# Side-chain swaps in a minibinder against a Brevundimonas endonuclease domain-containing protein

The target is an endonuclease domain-containing protein from Brevundimonas sp.

Target sequence: MVGGRISRARELRREQTAAERRLWSCLRDRGLGGYRWKRQVPIPPYYVDFLSPQIGLVIEVDGGQHSADTLRDARRTADLHARGLHVIRFWNYEIMEDLDAVCRTVLAACKRLDH

Starting binder sequence: MRRRADESDEELYDKAEDPEDIIELLFRREYRRRRRRQGSVSPEEYRRLRREYEEWIEEVRRFLQ

In silico complex, binder last:
């Protein structure tokens, strides 16, 4: 086993987890517009990163591992859309570099769907 | 787990500890959206929608086994 290659995969998961925690700090406890969120929700065959059940909005935090298969990503999006769920995605770096902009984008999407 | 047609969304959300409760909330959202758009939801449409979400719940149960 080559420590460097496992270290990169582990590092990418760590970066994604950090971005997820950072976004959660904005969403938790009705902190963004009063909307309610759940984390790691099973929508078979997937677990989605964040879901607001009341407005049917899914947020996905994407890292390098998540976008390794473009066809799989398209299938995932189509499956969620078929369930009536809206999907928005952010890269890890967008969340880490400008959380406020990400949260404003999320809030706008929430308000549009809550209409 | 107790599912009650008379539980408010707030009560269910506060009690939503498993995915089945989340799907119930999603069902209620879709029902309200259709009522708002259409003015009403026929008994047949309600039954179709309810069956769709019950099937989803069964799928989640299998997924989590």
């Amino acid at each position: 086993m080559v420590g460097g290659r496992i270290s990169r995969a582990r590092e990418l998961r760590r970066e994604q987890t950090a971005a997820e925690r950072r976004l959660w700090s904005c969403l938790r406890d009705r902190g963004l517009g009063g909307y309610r969120w759940k984390r790691q929700v099973p929508i078979p065959p997937y677990y989605v990163d964040f879901l607001s059940p009341q407005i049917g909005l899914v947020i996905e935090v994407d890292g390098g591992q998540h976008s390794a298969d473009t066809l799989r990503d398209a299938r995932r999006t189509a499956d969620l859309h078929a369930r009536g769920l809206h999907v928005i995605r952010f890269w890890n770096y967008e969340i880490m570099e400008d959380l406020d902009a990400v949260c404003r984008t999320v809030l706008a999407a929430c308000k549009r769907l809550d209409h | 787990m107790r599912r009650r047609a008379d539980e408010s969304d707030e009560e269910l959300y506060d009690k939503a500890e498993d995915p089945e409760d989340i799907i119930e909330l999603l069902f209620r959202r879709e029902y309200r959206r259709r009522r708002r758009r259409q003015g009403s939801v026929s008994p047949e449409e309600y039954r179709r929608l309810r069956r769709e979400y019950e099937e989803w719940i069964e799928e989640v149960r299998r997924f989590l086994q």

Every structure and every effect on binding described here is predicted by computation, not measured.

## Round 1: D9A and P19A

Together, the binder swaps D9A in helix 1 and P19A in helix 2 are computed to be strongly unfavorable. In the parent sequence, the best design so far, D9 has no lasting contact with the target, while P19 rests against the target's P42. The variant cannot be placed reliably. Losing the proline ring's packing and rigidity is a plausible cause, though D9A may contribute.

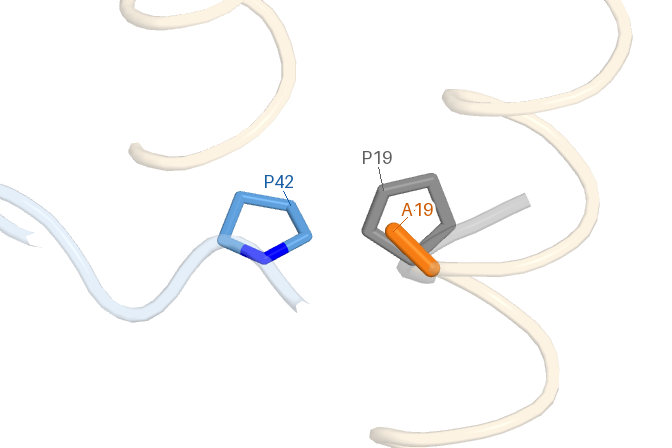
P19A beside target P42, with the old side chain gray, the new one orange and the target's residues blue. Dashes in these pictures mark polar contacts in a single prediction; only those that persist from model to model count as bonds in the text.

## Round 2: V60N and F63Y

V60N and F63Y, both in helix 3, are computed to be unfavorable. N60 still touches the target's P44, as valine does. However, F63 spreads across target P42, P44, P45 and Y47, whereas Y63 keeps only P45. Contacts form elsewhere, but the binder's D14 and E59 lose their salt bridges. This proline-rich surface probably offers little to an added amide or hydroxyl.

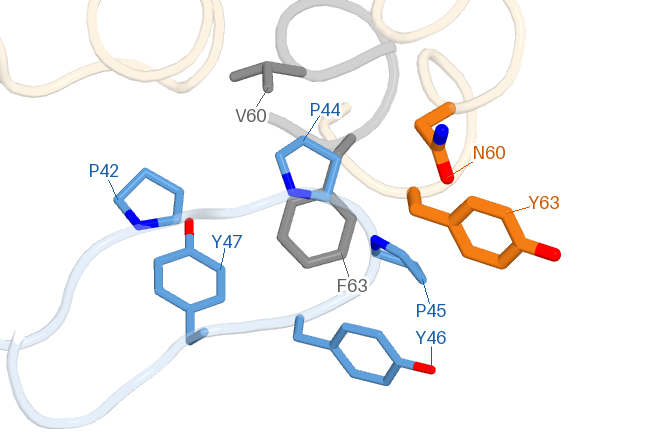
F63Y and V60N with target P42, P44, P45, Y46 and Y47.

## Round 3: L25R and L64K

Combining L25R in helix 2 with L64K in helix 3 is computed to be highly unfavorable. The parent's L25 lies against target P53, and its L64 against target P42. No dependable bound arrangement emerges for the variant, perhaps because covering those prolines would now mean stripping water from charged side chains.

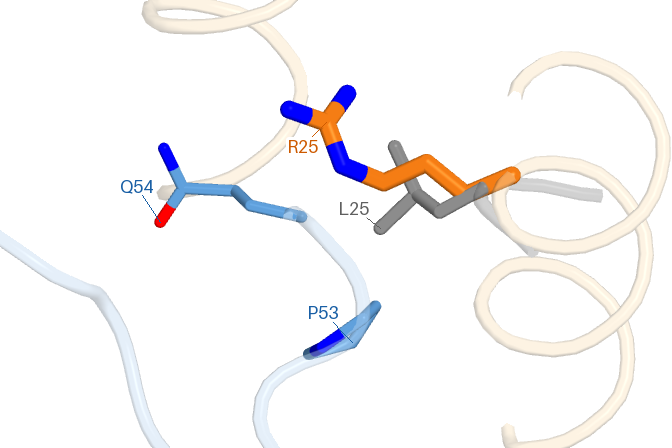
L25R near target P53 and Q54.

## Round 4: D9F and I22V

D9F in helix 1 and I22V in helix 2 give a change computed to be very unfavorable. Of the original residues, only I22 steadily engages the target, at K38 and V41. Valine is one carbon smaller and might leave a gap there, but the variant's placement is uncertain, and a phenylalanine at position 9 could carry its own cost.

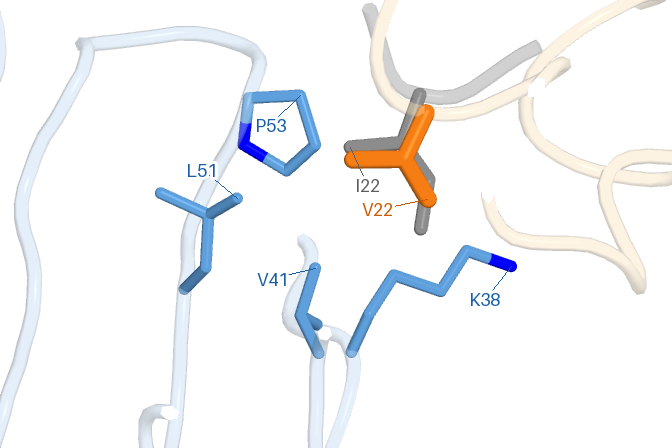
I22V among target K38, V41, L51 and P53.

## Round 5: Y13W and F63R

The pairing of Y13W in helix 1 with F63R in helix 3 is computed to be unfavorable. W13 retains tyrosine's packing on target R36, K38 and P53. It lies against target W37 instead of hydrogen bonding to that residue's backbone, and its own backbone bonds to target K38.

R63 keeps only target P45 from the patch that phenylalanine covers, and the binder's L64 leaves target P42. The thinner nonpolar packing in helix 3 looks like the larger liability.

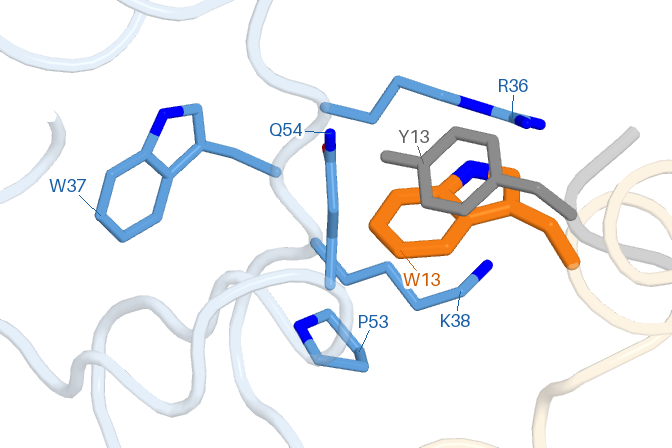
Y13W with target R36, W37, K38, P53 and Q54.

## Round 6: L25Q and R29Y

In helix 2, L25Q with R29Y is computed to be unfavorable. Q25 stays on target P53 and adds a hydrogen bond to target R36. The parent's R29 runs along target Q54, I55 and G56 and bonds to the I55 backbone; Y29 leaves G56 and bonds to the backbone of target L113 instead. The binder shifts, losing contacts at its Y13, D14 and A16, which the new hydrogen bonds apparently do not repay.

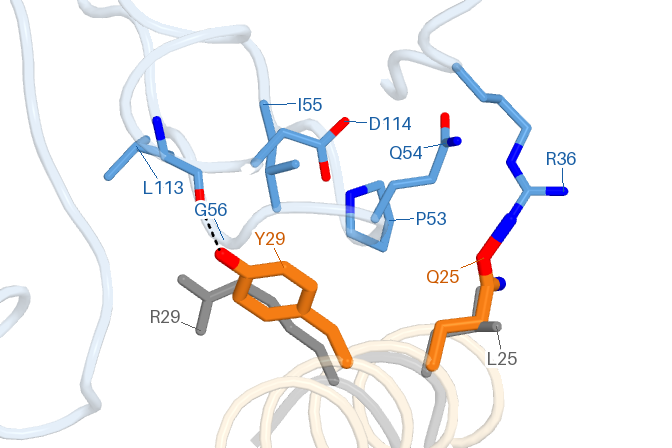
R29Y and L25Q with target R36, P53, Q54, I55, G56 and L113.

## Round 7: E10R and L25F

E10R in helix 1 and L25F in helix 2 are computed to be sharply unfavorable, leaving no trustworthy model of the complex. The parent's E10 forms a salt bridge with target R36, so arginine probably turns attraction into repulsion. Phenylalanine may also fit less well than leucine against target P53.

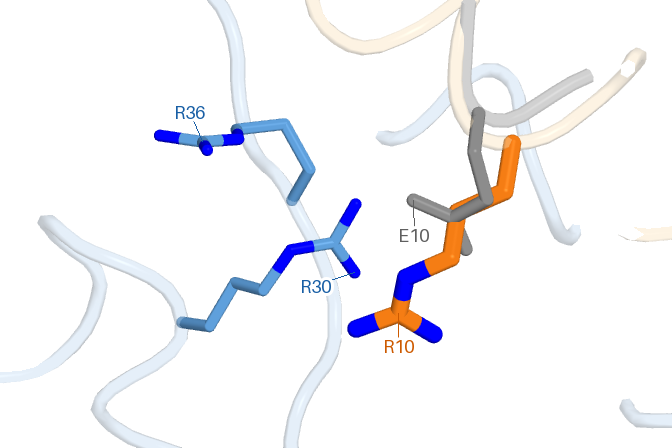
E10R near target R30 and R36.

## Round 8: L26I and W56Q

With L26I in helix 2 and W56Q in helix 3, the result is computed to be strongly unfavorable. In the parent sequence, L26 meets target P53 and L85, and W56 leans on target I43 and R83. The variant's position is unresolved. Isoleucine branches closer to the backbone and glutamine lacks an aromatic face, so either could spoil the fit.

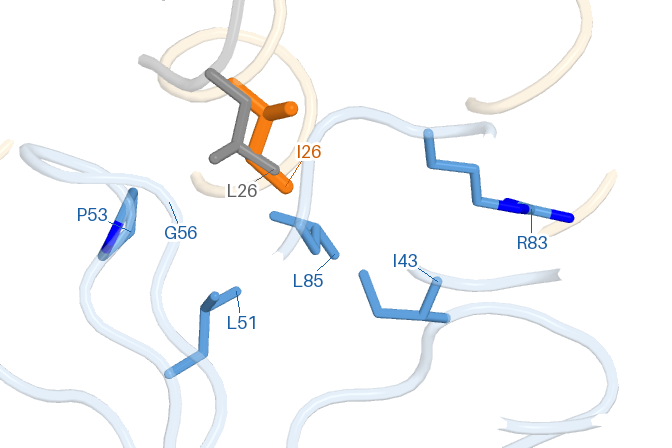
L26I with target I43, L51, P53, G56, R83 and L85.

## Round 9: D9S and F63Q

D9S in helix 1 plus F63Q in helix 3 is computed to be very unfavorable. Position 9 has no stable target contact before or after. Q63 only grazes target P44, giving up the ring's broad coverage, and the binder's L64 comes away from target P42. The contacts point to position 63, where a flexible amide seems a poor partner for proline rings.

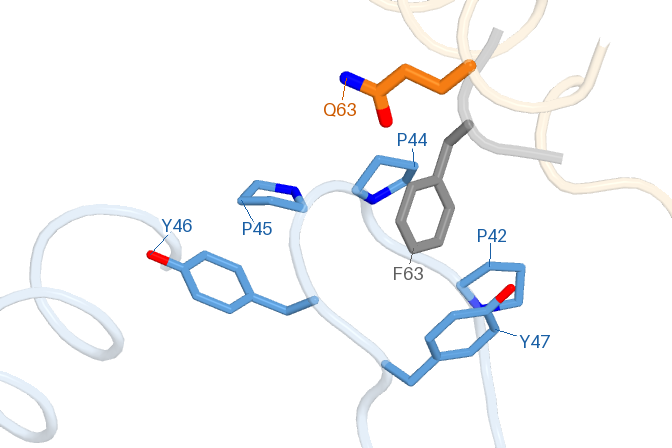
F63Q beside target P42, P44, P45, Y46 and Y47.

## Round 10: R32M and E59P

Introducing R32M in helix 2 and E59P in helix 3 is computed to be unfavorable. The first swap removes only a glancing contact with target Q54. The second removes packing on target P44 and a salt bridge with target R83, while the binder's F63 slips off target P42 and P44. Proline lacks a backbone amide hydrogen and may distort the end of the helix.

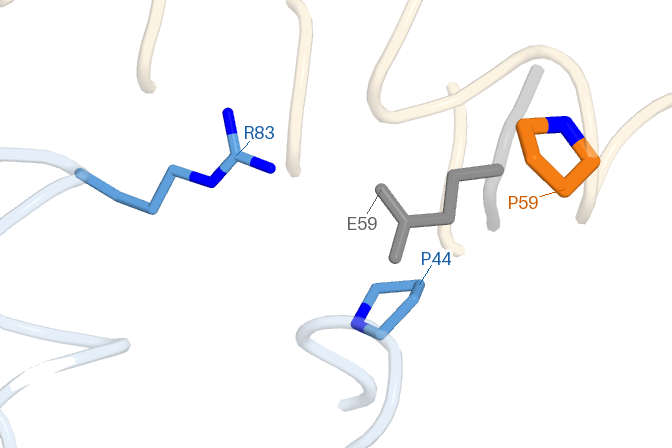
E59P near target P44 and R83.

## Round 11: L25D and F63I

L25D in helix 2 and F63I in helix 3 are computed to be highly unfavorable. With no convincing complex for the variant, the explanation rests on the parent's contacts. Aspartate would bring a charge against target P53, and isoleucine probably cannot span the surface from target P42 to Y47 as a flat ring does.

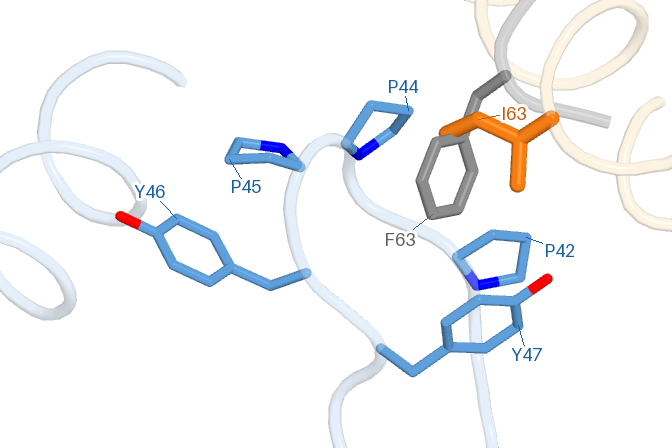
F63I with target P42, P44, P45, Y46 and Y47.

## Round 12: R32S and V60K

The effect of R32S in helix 2 with V60K in helix 3 is computed to be strongly unfavorable, and the binding mode becomes uncertain. The parent's R32 merely brushes target Q54, whereas V60 sits directly on target P44. A long, charged lysine in that small nonpolar site is the likelier problem.

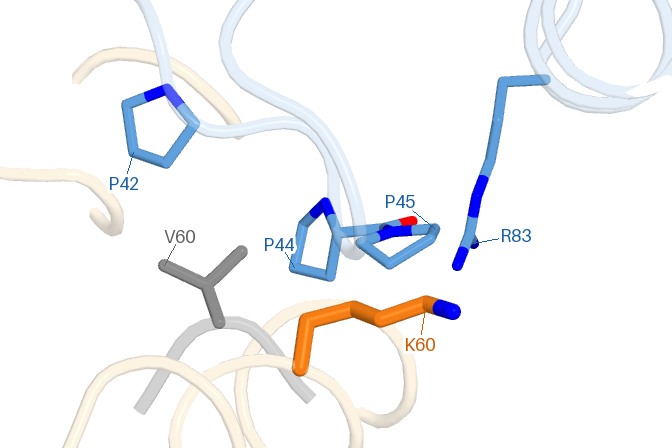
V60K, overlaid on the earlier design's pose, with target P42, P44, P45 and R83.

## Round 13: Y13W and E17D

Y13W in helix 1 and E17D in the following loop are computed to be favorable, and both enter the parent sequence. W13 covers target R36, W37, K38 and P53, trading tyrosine's hydrogen bond to the W37 backbone for wider packing. D17 forms a salt bridge with target K38, where the longer glutamate has no steady partner. The binder's D14 loses its bridge to target R30.

Neither swap is tested alone, but the result suggests that F63R accounts for the setback in round 5.

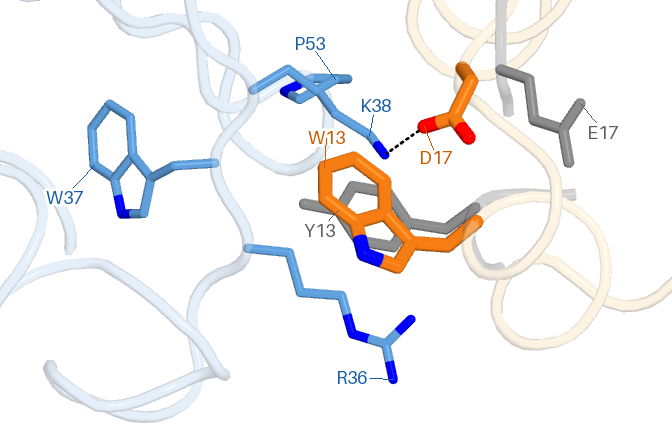
Y13W and E17D with target R36, W37, K38 and P53.

## Round 14: L26E and L64V

Against the new parent sequence, L26E in helix 2 and L64V in helix 3 are computed to be very unfavorable. The variant has no well-defined place on the target. Glutamate would put a charge where leucine meets the nonpolar target residues P53 and L85, and the shorter valine may fail to reach target P42.

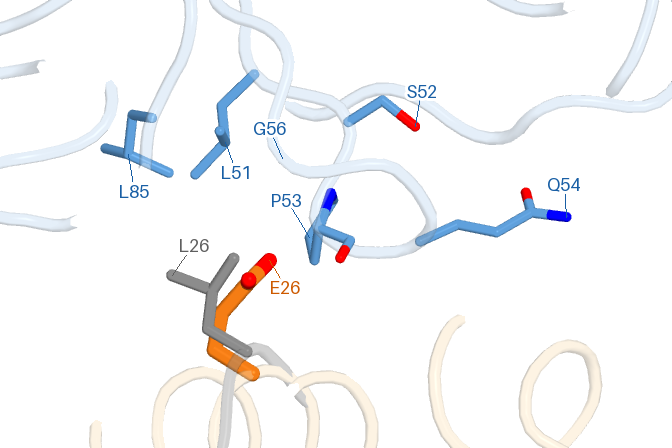
L26E, overlaid on the earlier design's pose, with target L51, S52, P53, Q54, G56 and L85.

## Round 15: E10Q and L64F

E10Q in helix 1, made alongside L64F in helix 3, is computed to be sharply unfavorable. In the current parent, E10 pairs with both R30 and R36 of the target, salt bridges that neutral glutamine cannot make. Phenylalanine may also crowd leucine's site on target P42. The modelled complex is too uncertain to distinguish these explanations.

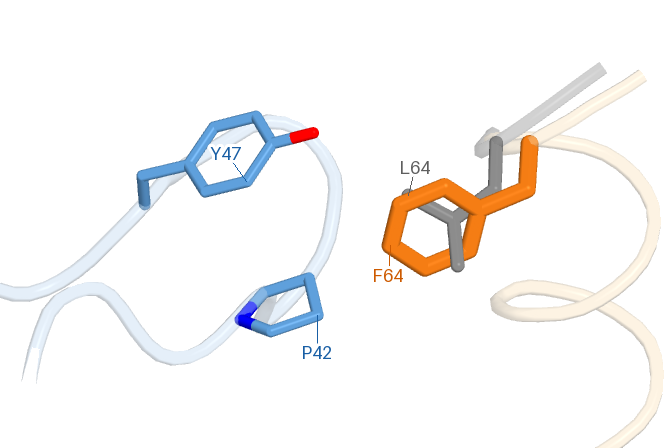
L64F near target P42 and Y47.

## Round 16: D17N and L25N

The loop swap D17N and the helix 2 swap L25N are together computed to be strongly unfavorable. N17 loses the salt bridge to target K38 and only skims K38 and R39, while N25 remains on target P53. Despite new contacts at the binder's R29 and L64, its E10 parts from target R36, W13 from target P53, and A16 from target K38. The charge at 17, the leucine at 25, or both appear to steady this region.

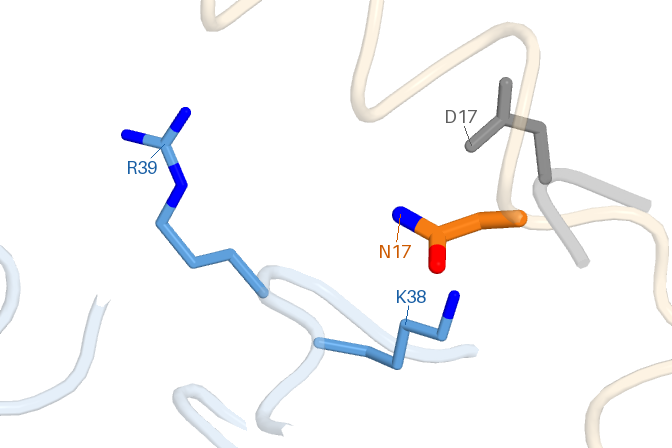
D17N beside target K38 and R39.

## Round 17: I22T and F63L

Making I22T in helix 2 and F63L in helix 3 is computed to be highly unfavorable. T22 keeps target K38 and P53 but loses V41. L63 keeps target P44 and Y47 but loses P42 and P45, and the binder's L64 also leaves P42. Both new side chains are smaller, suggesting that these sites need filling and that nonpolar character alone may not suffice at 63.

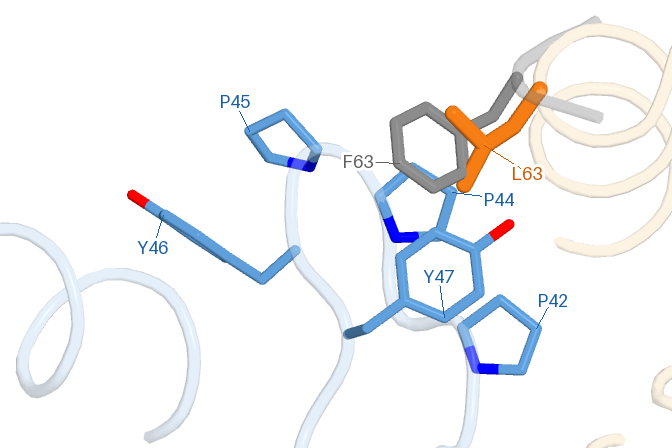
F63L among target P42, P44, P45, Y46 and Y47.

## Round 18: E10D and Y53E

E10D in helix 1 with Y53E in helix 3 is computed to be unfavorable. D10 preserves the salt bridge to target R36 but not the one to R30, plausibly because aspartate has less reach. At binder position 53, tyrosine's faint contact with target R83 disappears, and glutamate forms no salt bridge in its place.

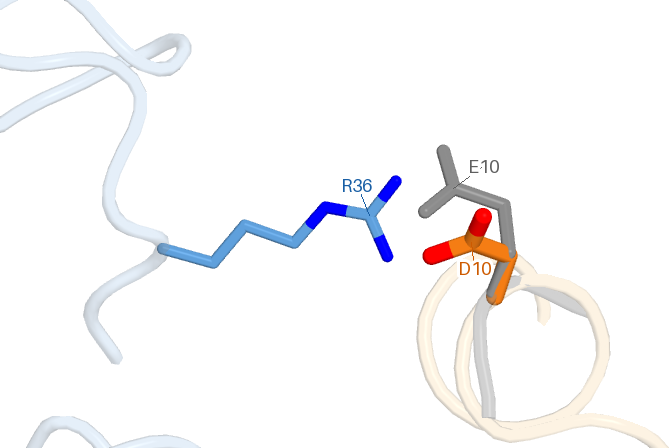
E10D beside target R36, with the old binder overlaid on the new pose.

## Round 19: D21N and W56F

D21N in helix 2 and W56F in helix 3 are computed to be strongly favorable, and both are kept. Position 21 has no persistent target contact in either form, and F56 rests on target I43 and R83 just as tryptophan does. The backbone of the binder's A16 loses its hydrogen bond to target K38. These contacts do not explain the gain, which cannot be assigned to either swap alone.

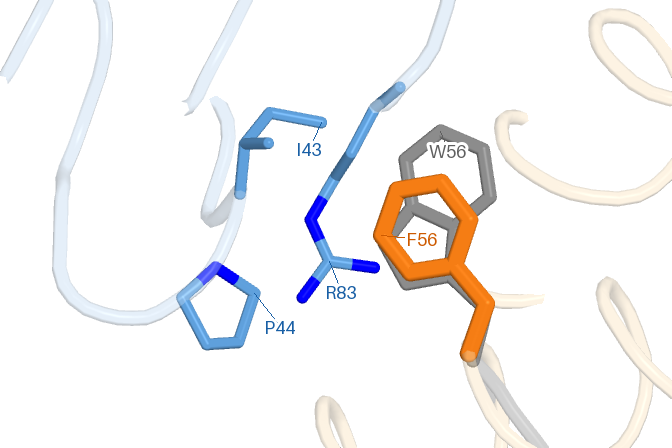
W56F with target I43, P44 and R83.

## The final design and what the target wants

The best design overall carries Y13W, E17D, D21N and W56F. Relative to the start, the combination is computed to be strongly favorable, and its interface is predicted with confidence.

Final binder sequence: MRRRADESDEELWDKADDPENIIELLFRREYRRRRRRQGSVSPEEYRRLRREYEEFIEEVRRFLQ

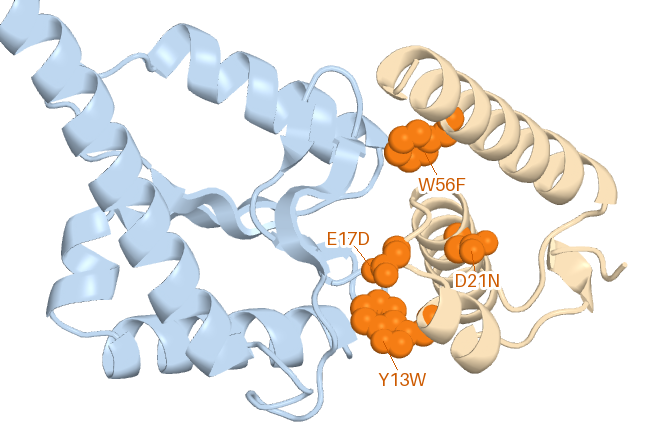
The whole final complex, with the target pale blue, the binder pale orange and side chains that differ from the start as orange spheres.

The predictions favor close nonpolar packing over the target's prolines. On the target stretch from P42 to Y47, that means phenylalanine at binder position 63, supported by P19, V60 and L64, with an aromatic ring at 56. Around target P53, they favor the binder's aliphatic I22, L25 and L26, and a broad ring such as tryptophan at 13.

They also favor acidic side chains of suitable length opposite the target's basic residues: binder E10 for R30 and R36, binder D17 for K38, and binder E59 for R83. The binder's R29 adds packing and a hydrogen bond to the backbone of target I55.

The predictions weigh against charged or polar replacements at the nonpolar sites, smaller side chains at binder positions 22 and 63, loss of the interface acids, and proline within helix 3. Because every round changes a pair of residues, these preferences for individual positions remain inferences.